Engineer: The target is the cell wall-active antibiotics response LiaF-like C-terminal domain-containing protein from Actinomycetes.

Target sequence: MNSSISTTRTAADAAAEPVRLHVDHNAVKRLGNWTSADRFEVRARRGSVVLDLRSAQLPAGELVVDLDLDRALVKLLLPDDAVVDQRDIAWSGSGKVKDSVGQHNARKNKDAEPAADVRRVRLTGRIHSGEVRVARGGVAMLAAMFSREYVEDVKQARREGTWPTVDDPTRAPKNA

Starting minibinder sequence: SLYEMAKKMYEKLQKTFPDGEREDMKLLVEYDIYIIENSSLKDTKDGREEKEIAKIILSFLNQ

Analyst: All structures here are computed, so every effect on binding is a prediction rather than a measurement.

Engineer: The first mutant has aspartate in place of Phe17, asparagine in place of Tyr31 and glutamine in place of Asp32. On the target, the original residues touch Val151, Met145 and Val166, and Met141, Leu142 and Met145, respectively. What happens?

Analyst: It is predicted to bind more weakly, so the starting design remains the parent sequence. No reliable pose emerges. Losing aromatic contacts may hurt, but the substitutions cannot be judged separately.

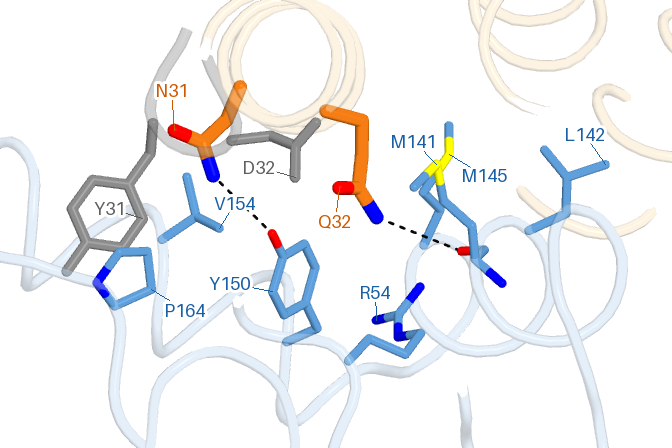
Glutamine in place of Asp32 and asparagine in place of Tyr31, with old side chains gray, new ones orange and target residues, including Met141, Leu142 and Met145, blue. Dashes in these pictures mark polar contacts in a single prediction; a bond that most other predictions lack is treated as absent in the text.

Engineer: What about lysine in place of Phe17, methionine in place of Leu28 and isoleucine in place of Glu50? Phe17 touches target Val151, and Leu28 target Met145 and Phe146. Glu50 forms a salt bridge with target Arg54 and hydrogen bonds to the backbone of Met141 and Leu142.

Analyst: Predicted affinity decreases. The binder's placement is uncertain, leaving no new contacts to explain the loss.

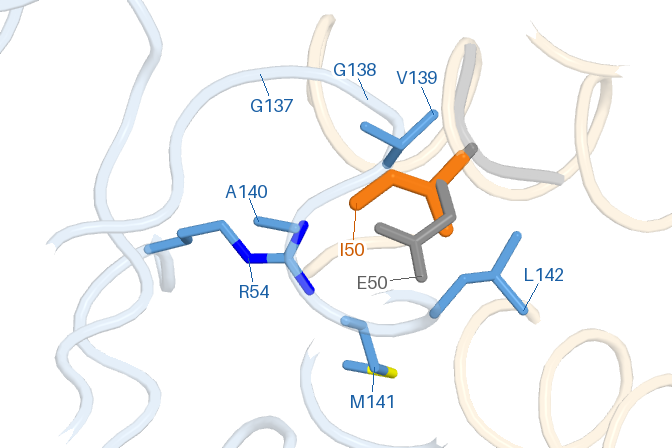
Isoleucine in place of Glu50, overlaid on the earlier pose near target Arg54, Met141 and Leu142.

Engineer: And methionine in place of Glu50 alone, at that same site?

Analyst: This is predicted to weaken binding. There is no dependable pose, but methionine lacks the carboxylate that pairs with target Arg54 and accepts backbone hydrogen bonds, which probably matters.

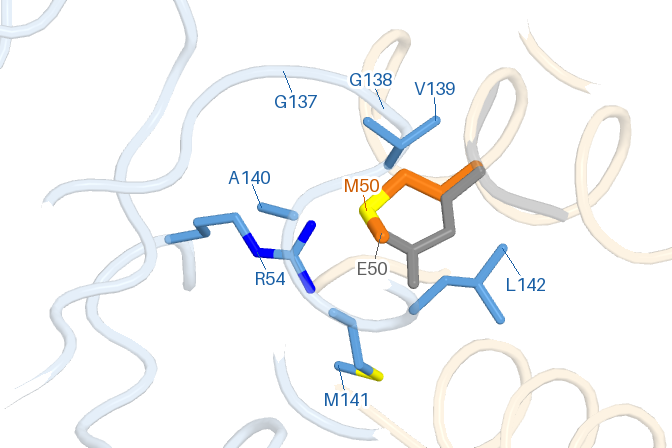
Methionine in place of Glu50, overlaid on the earlier pose near target Arg54 and Gly137 through Leu142.

Engineer: Next come phenylalanine in place of Leu13, leucine in place of Thr16 and valine in place of Asp32. Leu13 touches target Phe146, Thr16 has no consistent partner, and Asp32 lies against target Met141, Leu142 and Met145.

Analyst: This mutant is predicted to bind far more tightly and becomes the parent sequence. Phe13 meets target Leu142 and Phe146, Leu16 grazes target Phe146 and Arg148, and Val32 rests on target Met141 and Leu142. Removing a charge from a hydrophobic patch plausibly helps, though no substitution can take sole credit.

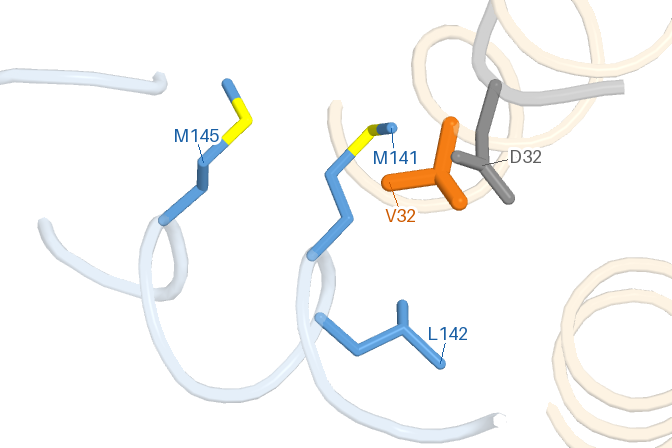
Valine in place of Asp32, beside target Met141, Leu142 and Met145.

Engineer: How about alanine in place of Ile35, leucine in place of Glu50 and valine in place of Ile53? Ile35 touches target Leu31 and Met141, Glu50 holds its polar network, and Ile53 touches target Leu142.

Analyst: Together they are predicted to destabilize the complex severely. The binder shifts: Ala35 only brushes target Met141 and Met145, Leu50 keeps just target Leu142, and Val53 has no lasting contact. Smaller side chains and the missing carboxylate may both contribute.

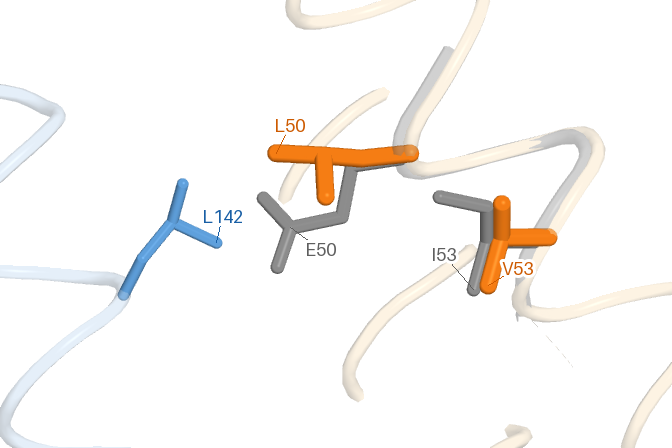
Leucine in place of Glu50 and valine in place of Ile53 near target Leu142, with the old binder overlaid on the new pose.

Engineer: The binder's loop residue Leu41 lies against target Gly32 and Arg54. What does lysine in place of Leu41 do?

Analyst: Predicted affinity decreases sharply, and no trustworthy pose remains. A positive charge beside target Arg54 may be repelled.

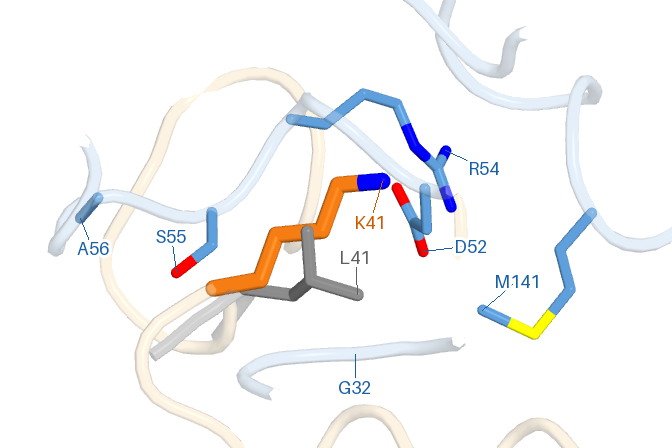
Lysine in place of Leu41, overlaid on the earlier pose near target Gly32 and Arg54.

Engineer: And glutamate in place of Asp24, which touches target Val151 and forms a salt bridge with Lys155?

Analyst: It is predicted to be tolerated, with little change, and is not kept. Glu24 touches target Val154, Lys155 and Arg158, now bridging to Arg158. One ion pair apparently substitutes for another.

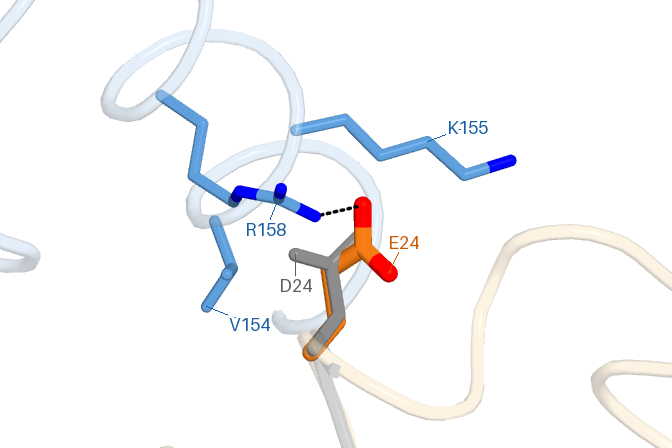
Glutamate in place of Asp24 near target Val154, Lys155 and Arg158, with the old binder overlaid on the new pose.

Engineer: What about aspartate in place of Ser40? This loop serine hydrogen bonds to target Asn33, Ser55 and the Ala56 backbone.

Analyst: It is predicted to strengthen binding and joins the parent sequence. Asp40 keeps those partners, reaching Asn33 through its own backbone, and adds a hydrogen bond to the target's Gln57 backbone. A short carboxylate seems well suited to these backbone amides.

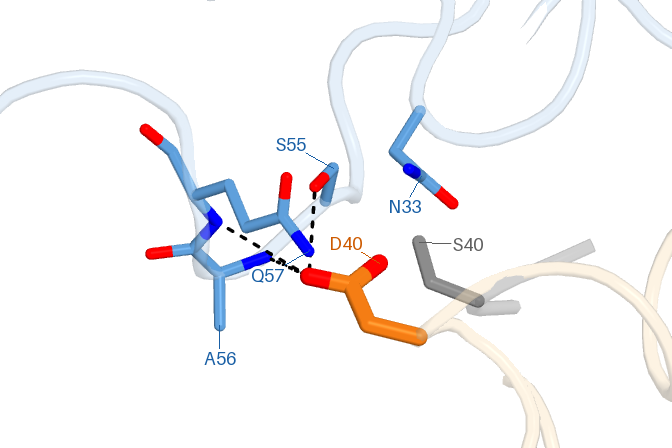
Aspartate in place of Ser40, among target Asn33, Ser55, Ala56 and Gln57.

Engineer: In the third helix, Asp46 touches target Gly137 and hydrogen bonds to the Asp80 backbone. How does lysine in place of Asp46 fare?

Analyst: It is predicted to be very damaging. Lys46 gains a salt bridge with target Asp80 but loses the original contacts, and binder Asp40 loses its bond to target Gln57. The ion pair apparently cannot compensate.

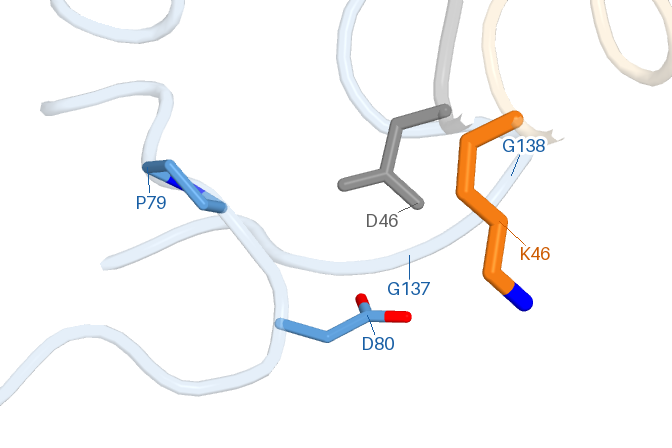
Lysine in place of Asp46, near target Asp80 and Gly137.

Engineer: And glutamine in place of Asp40, which bonds to target Asn33, Ser55, Ala56 and Gln57?

Analyst: That mutant is predicted to bind far more weakly. Gln40 touches target Asn33 and Gln57 but retains only the hydrogen bond to the Gln57 backbone. The longer, neutral side chain probably fits this loop poorly.

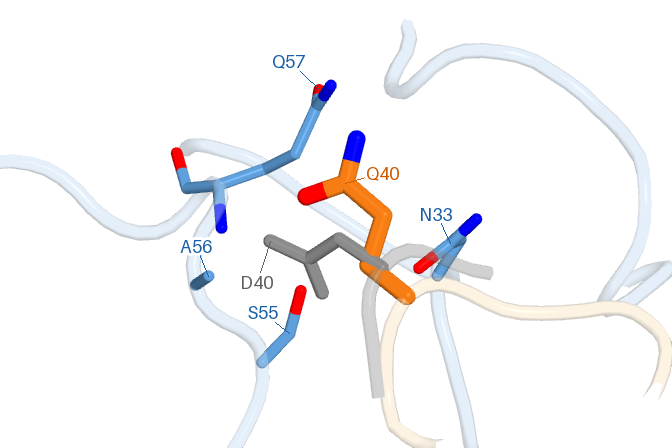
Glutamine in place of Asp40, among target Asn33, Ser55, Ala56 and Gln57.

Engineer: Consider tryptophan in place of Leu27, isoleucine in place of Val32 and tryptophan in place of Glu50. Leu27 touches target Val154, Arg158 and Trp163, while Val32 and Glu50 share target Met141 and Leu142.

Analyst: Predicted affinity decreases greatly. The binder adopts a different pose, with Trp27 adding target Pro164, Ile32 on target Met145 and Trp50 on target Phe146. Bulk at the glutamate's site may force the move, though that effect is not isolated.

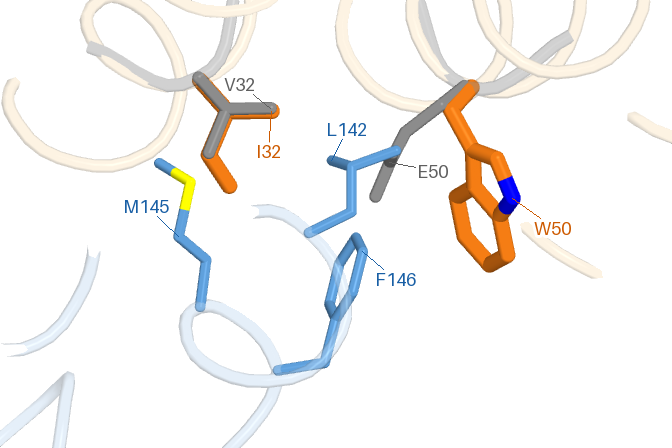
Tryptophan in place of Glu50 and isoleucine in place of Val32 near target Leu142, Met145 and Phe146, with the old binder overlaid on the new pose.

Engineer: What of tyrosine in place of Phe17, which now touches target Phe146 and Val151?

Analyst: Predicted affinity is essentially unchanged, and Phe17 stays. Tyr17 keeps target Phe146 but loses Val151, so the hydroxyl seems to offer no advantage.

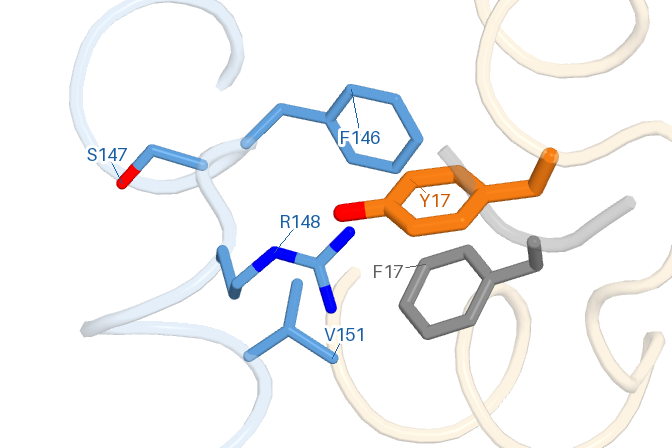
Tyrosine in place of Phe17, near target Phe146 and Val151.

Engineer: Next are threonine in place of Met25, methionine in place of Tyr34 and arginine in place of Leu41. Met25 touches target Phe146, Tyr34 skims target Pro164 and Val166, and Leu41 meets target Gly32 and Arg54.

Analyst: The combination is predicted to weaken binding greatly, with no credible pose. As with lysine, a positive charge near target Arg54 is suspect, but the other substitutions may contribute.

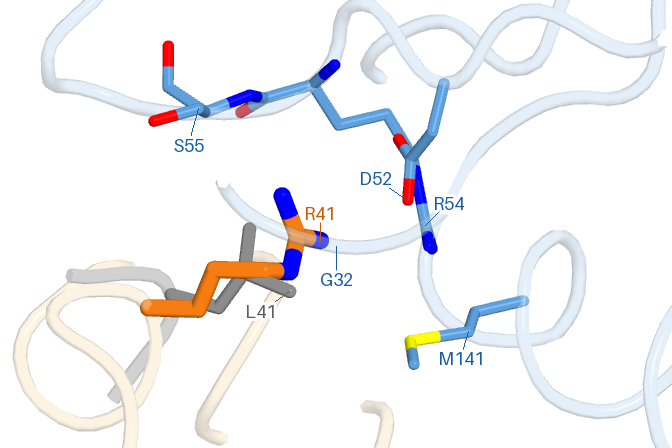
Arginine in place of Leu41, near target Gly32, Asp52 and Arg54.

Engineer: And leucine in place of Ile35, which sits against target Leu31, Met141 and Val166?

Analyst: It is predicted to destabilize the complex severely. Leu35 keeps only target Met141, and binder Tyr31 also loses target Leu31. These side chains are the same size, so the branching pattern probably matters.

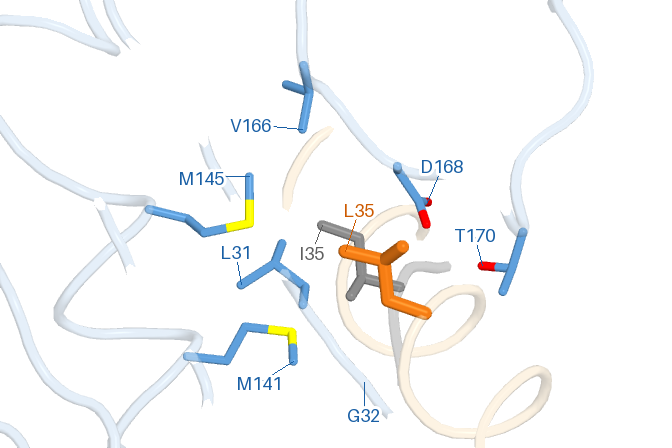
Leucine in place of Ile35, near target Leu31, Met141 and Val166.

Engineer: What about phenylalanine in place of Met9, leucine in place of Phe13 and isoleucine in place of Leu28? Met9 touches target Val139, Leu142 and Ala143, Phe13 target Phe146, and Leu28 target Met145, Phe146 and Val151.

Analyst: This mutant is predicted to be advantageous and becomes the parent sequence. Phe9 adds target Phe146 to the methionine's contacts, Leu13 still touches that ring, and Ile28 trades target Val151 for Val154. Binder Leu16 also settles against target Arg148 and Val151. Moving the aromatic ring one helical turn may improve the fit, but the credit belongs to the set.

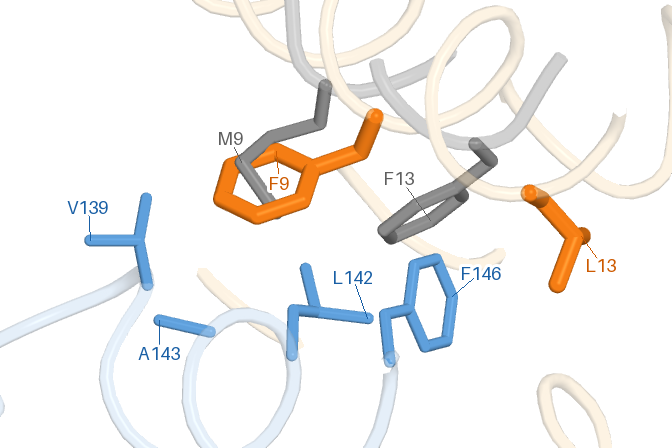
Phenylalanine in place of Met9 and leucine in place of Phe13, beside target Val139, Leu142, Ala143 and Phe146.

Engineer: Now take valine in place of Leu13, proline in place of Leu27 and serine in place of Asp40. Leu13 touches target Phe146, Leu27 a patch including target Val154, Arg158 and Trp163, and Asp40 its polar site.

Analyst: They are predicted to be highly damaging. Val13 keeps target Phe146, Pro27 retains only target Trp163, and Ser40 lacks the bond to target Gln57. Beyond these losses, proline may distort the binder's second helix.

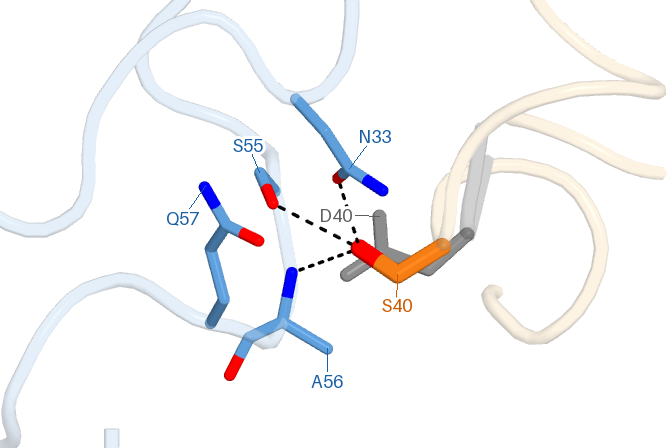
Serine in place of Asp40, among target Asn33, Ser55, Ala56 and Gln57.

Engineer: And tyrosine in place of Phe9, which covers target Val139, Leu142, Ala143 and Phe146?

Analyst: It is predicted to be tolerated, without a clear gain, so Phe9 stays. Tyr9 touches the same residues, suggesting that the ring does the work.

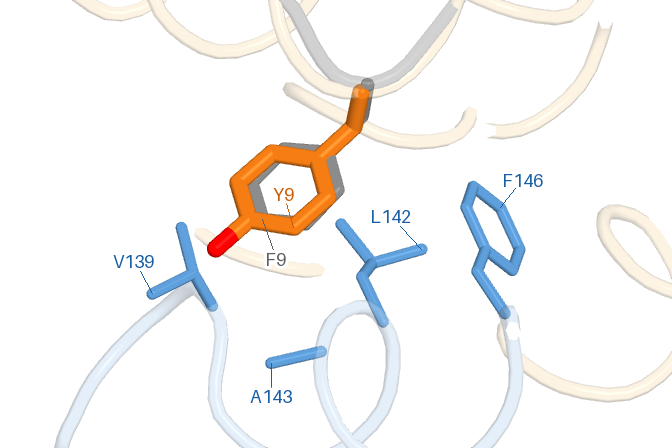
Tyrosine in place of Phe9, beside target Val139, Leu142, Ala143 and Phe146.

Engineer: Which design is best overall?

Analyst: The one carrying Phe9, Leu16, Ile28, Val32 and Asp40, with Leu13 restored. It is predicted to bind far more tightly than the start, through a confidently modeled interface.

Final sequence: SLYEMAKKFYEKLQKLFPDGEREDMKLIVEYVIYIIENSDLKDTKDGREEKEIAKIILSFLNQ

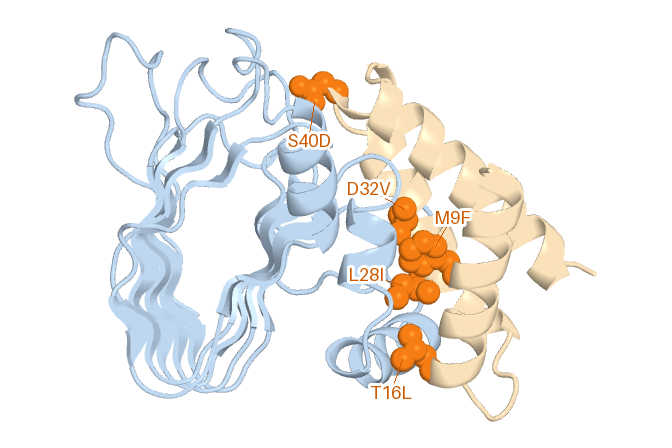
The final complex, with the target pale blue, the binder pale orange and side chains that differ from the start as orange spheres.

Engineer: What does this target want from a binder?

Analyst: The predictions favor hydrophobic cover over target Met141, Leu142, Met145 and Phe146. The binder supplies it with an aromatic ring at 9, aliphatic side chains at 13, 16, 28 and 32, and isoleucine at 35. Its Phe17 and Leu27 extend that surface toward target Val151 and Trp163.

They also favor well-placed carboxylates on the binder: Asp40, Asp46 and Glu50 all hydrogen bond to the target's backbone, and Glu50 pairs with target Arg54, against which binder Leu41 rests. Position 24 accepts either acid, and 9 and 17 tolerate tyrosine.

They argue against positive charge at 41 or 46, hydrophobic replacements at 50, glutamine at 40 and leucine at 35. Proline at 27 also looks risky, though it appears only alongside other substitutions.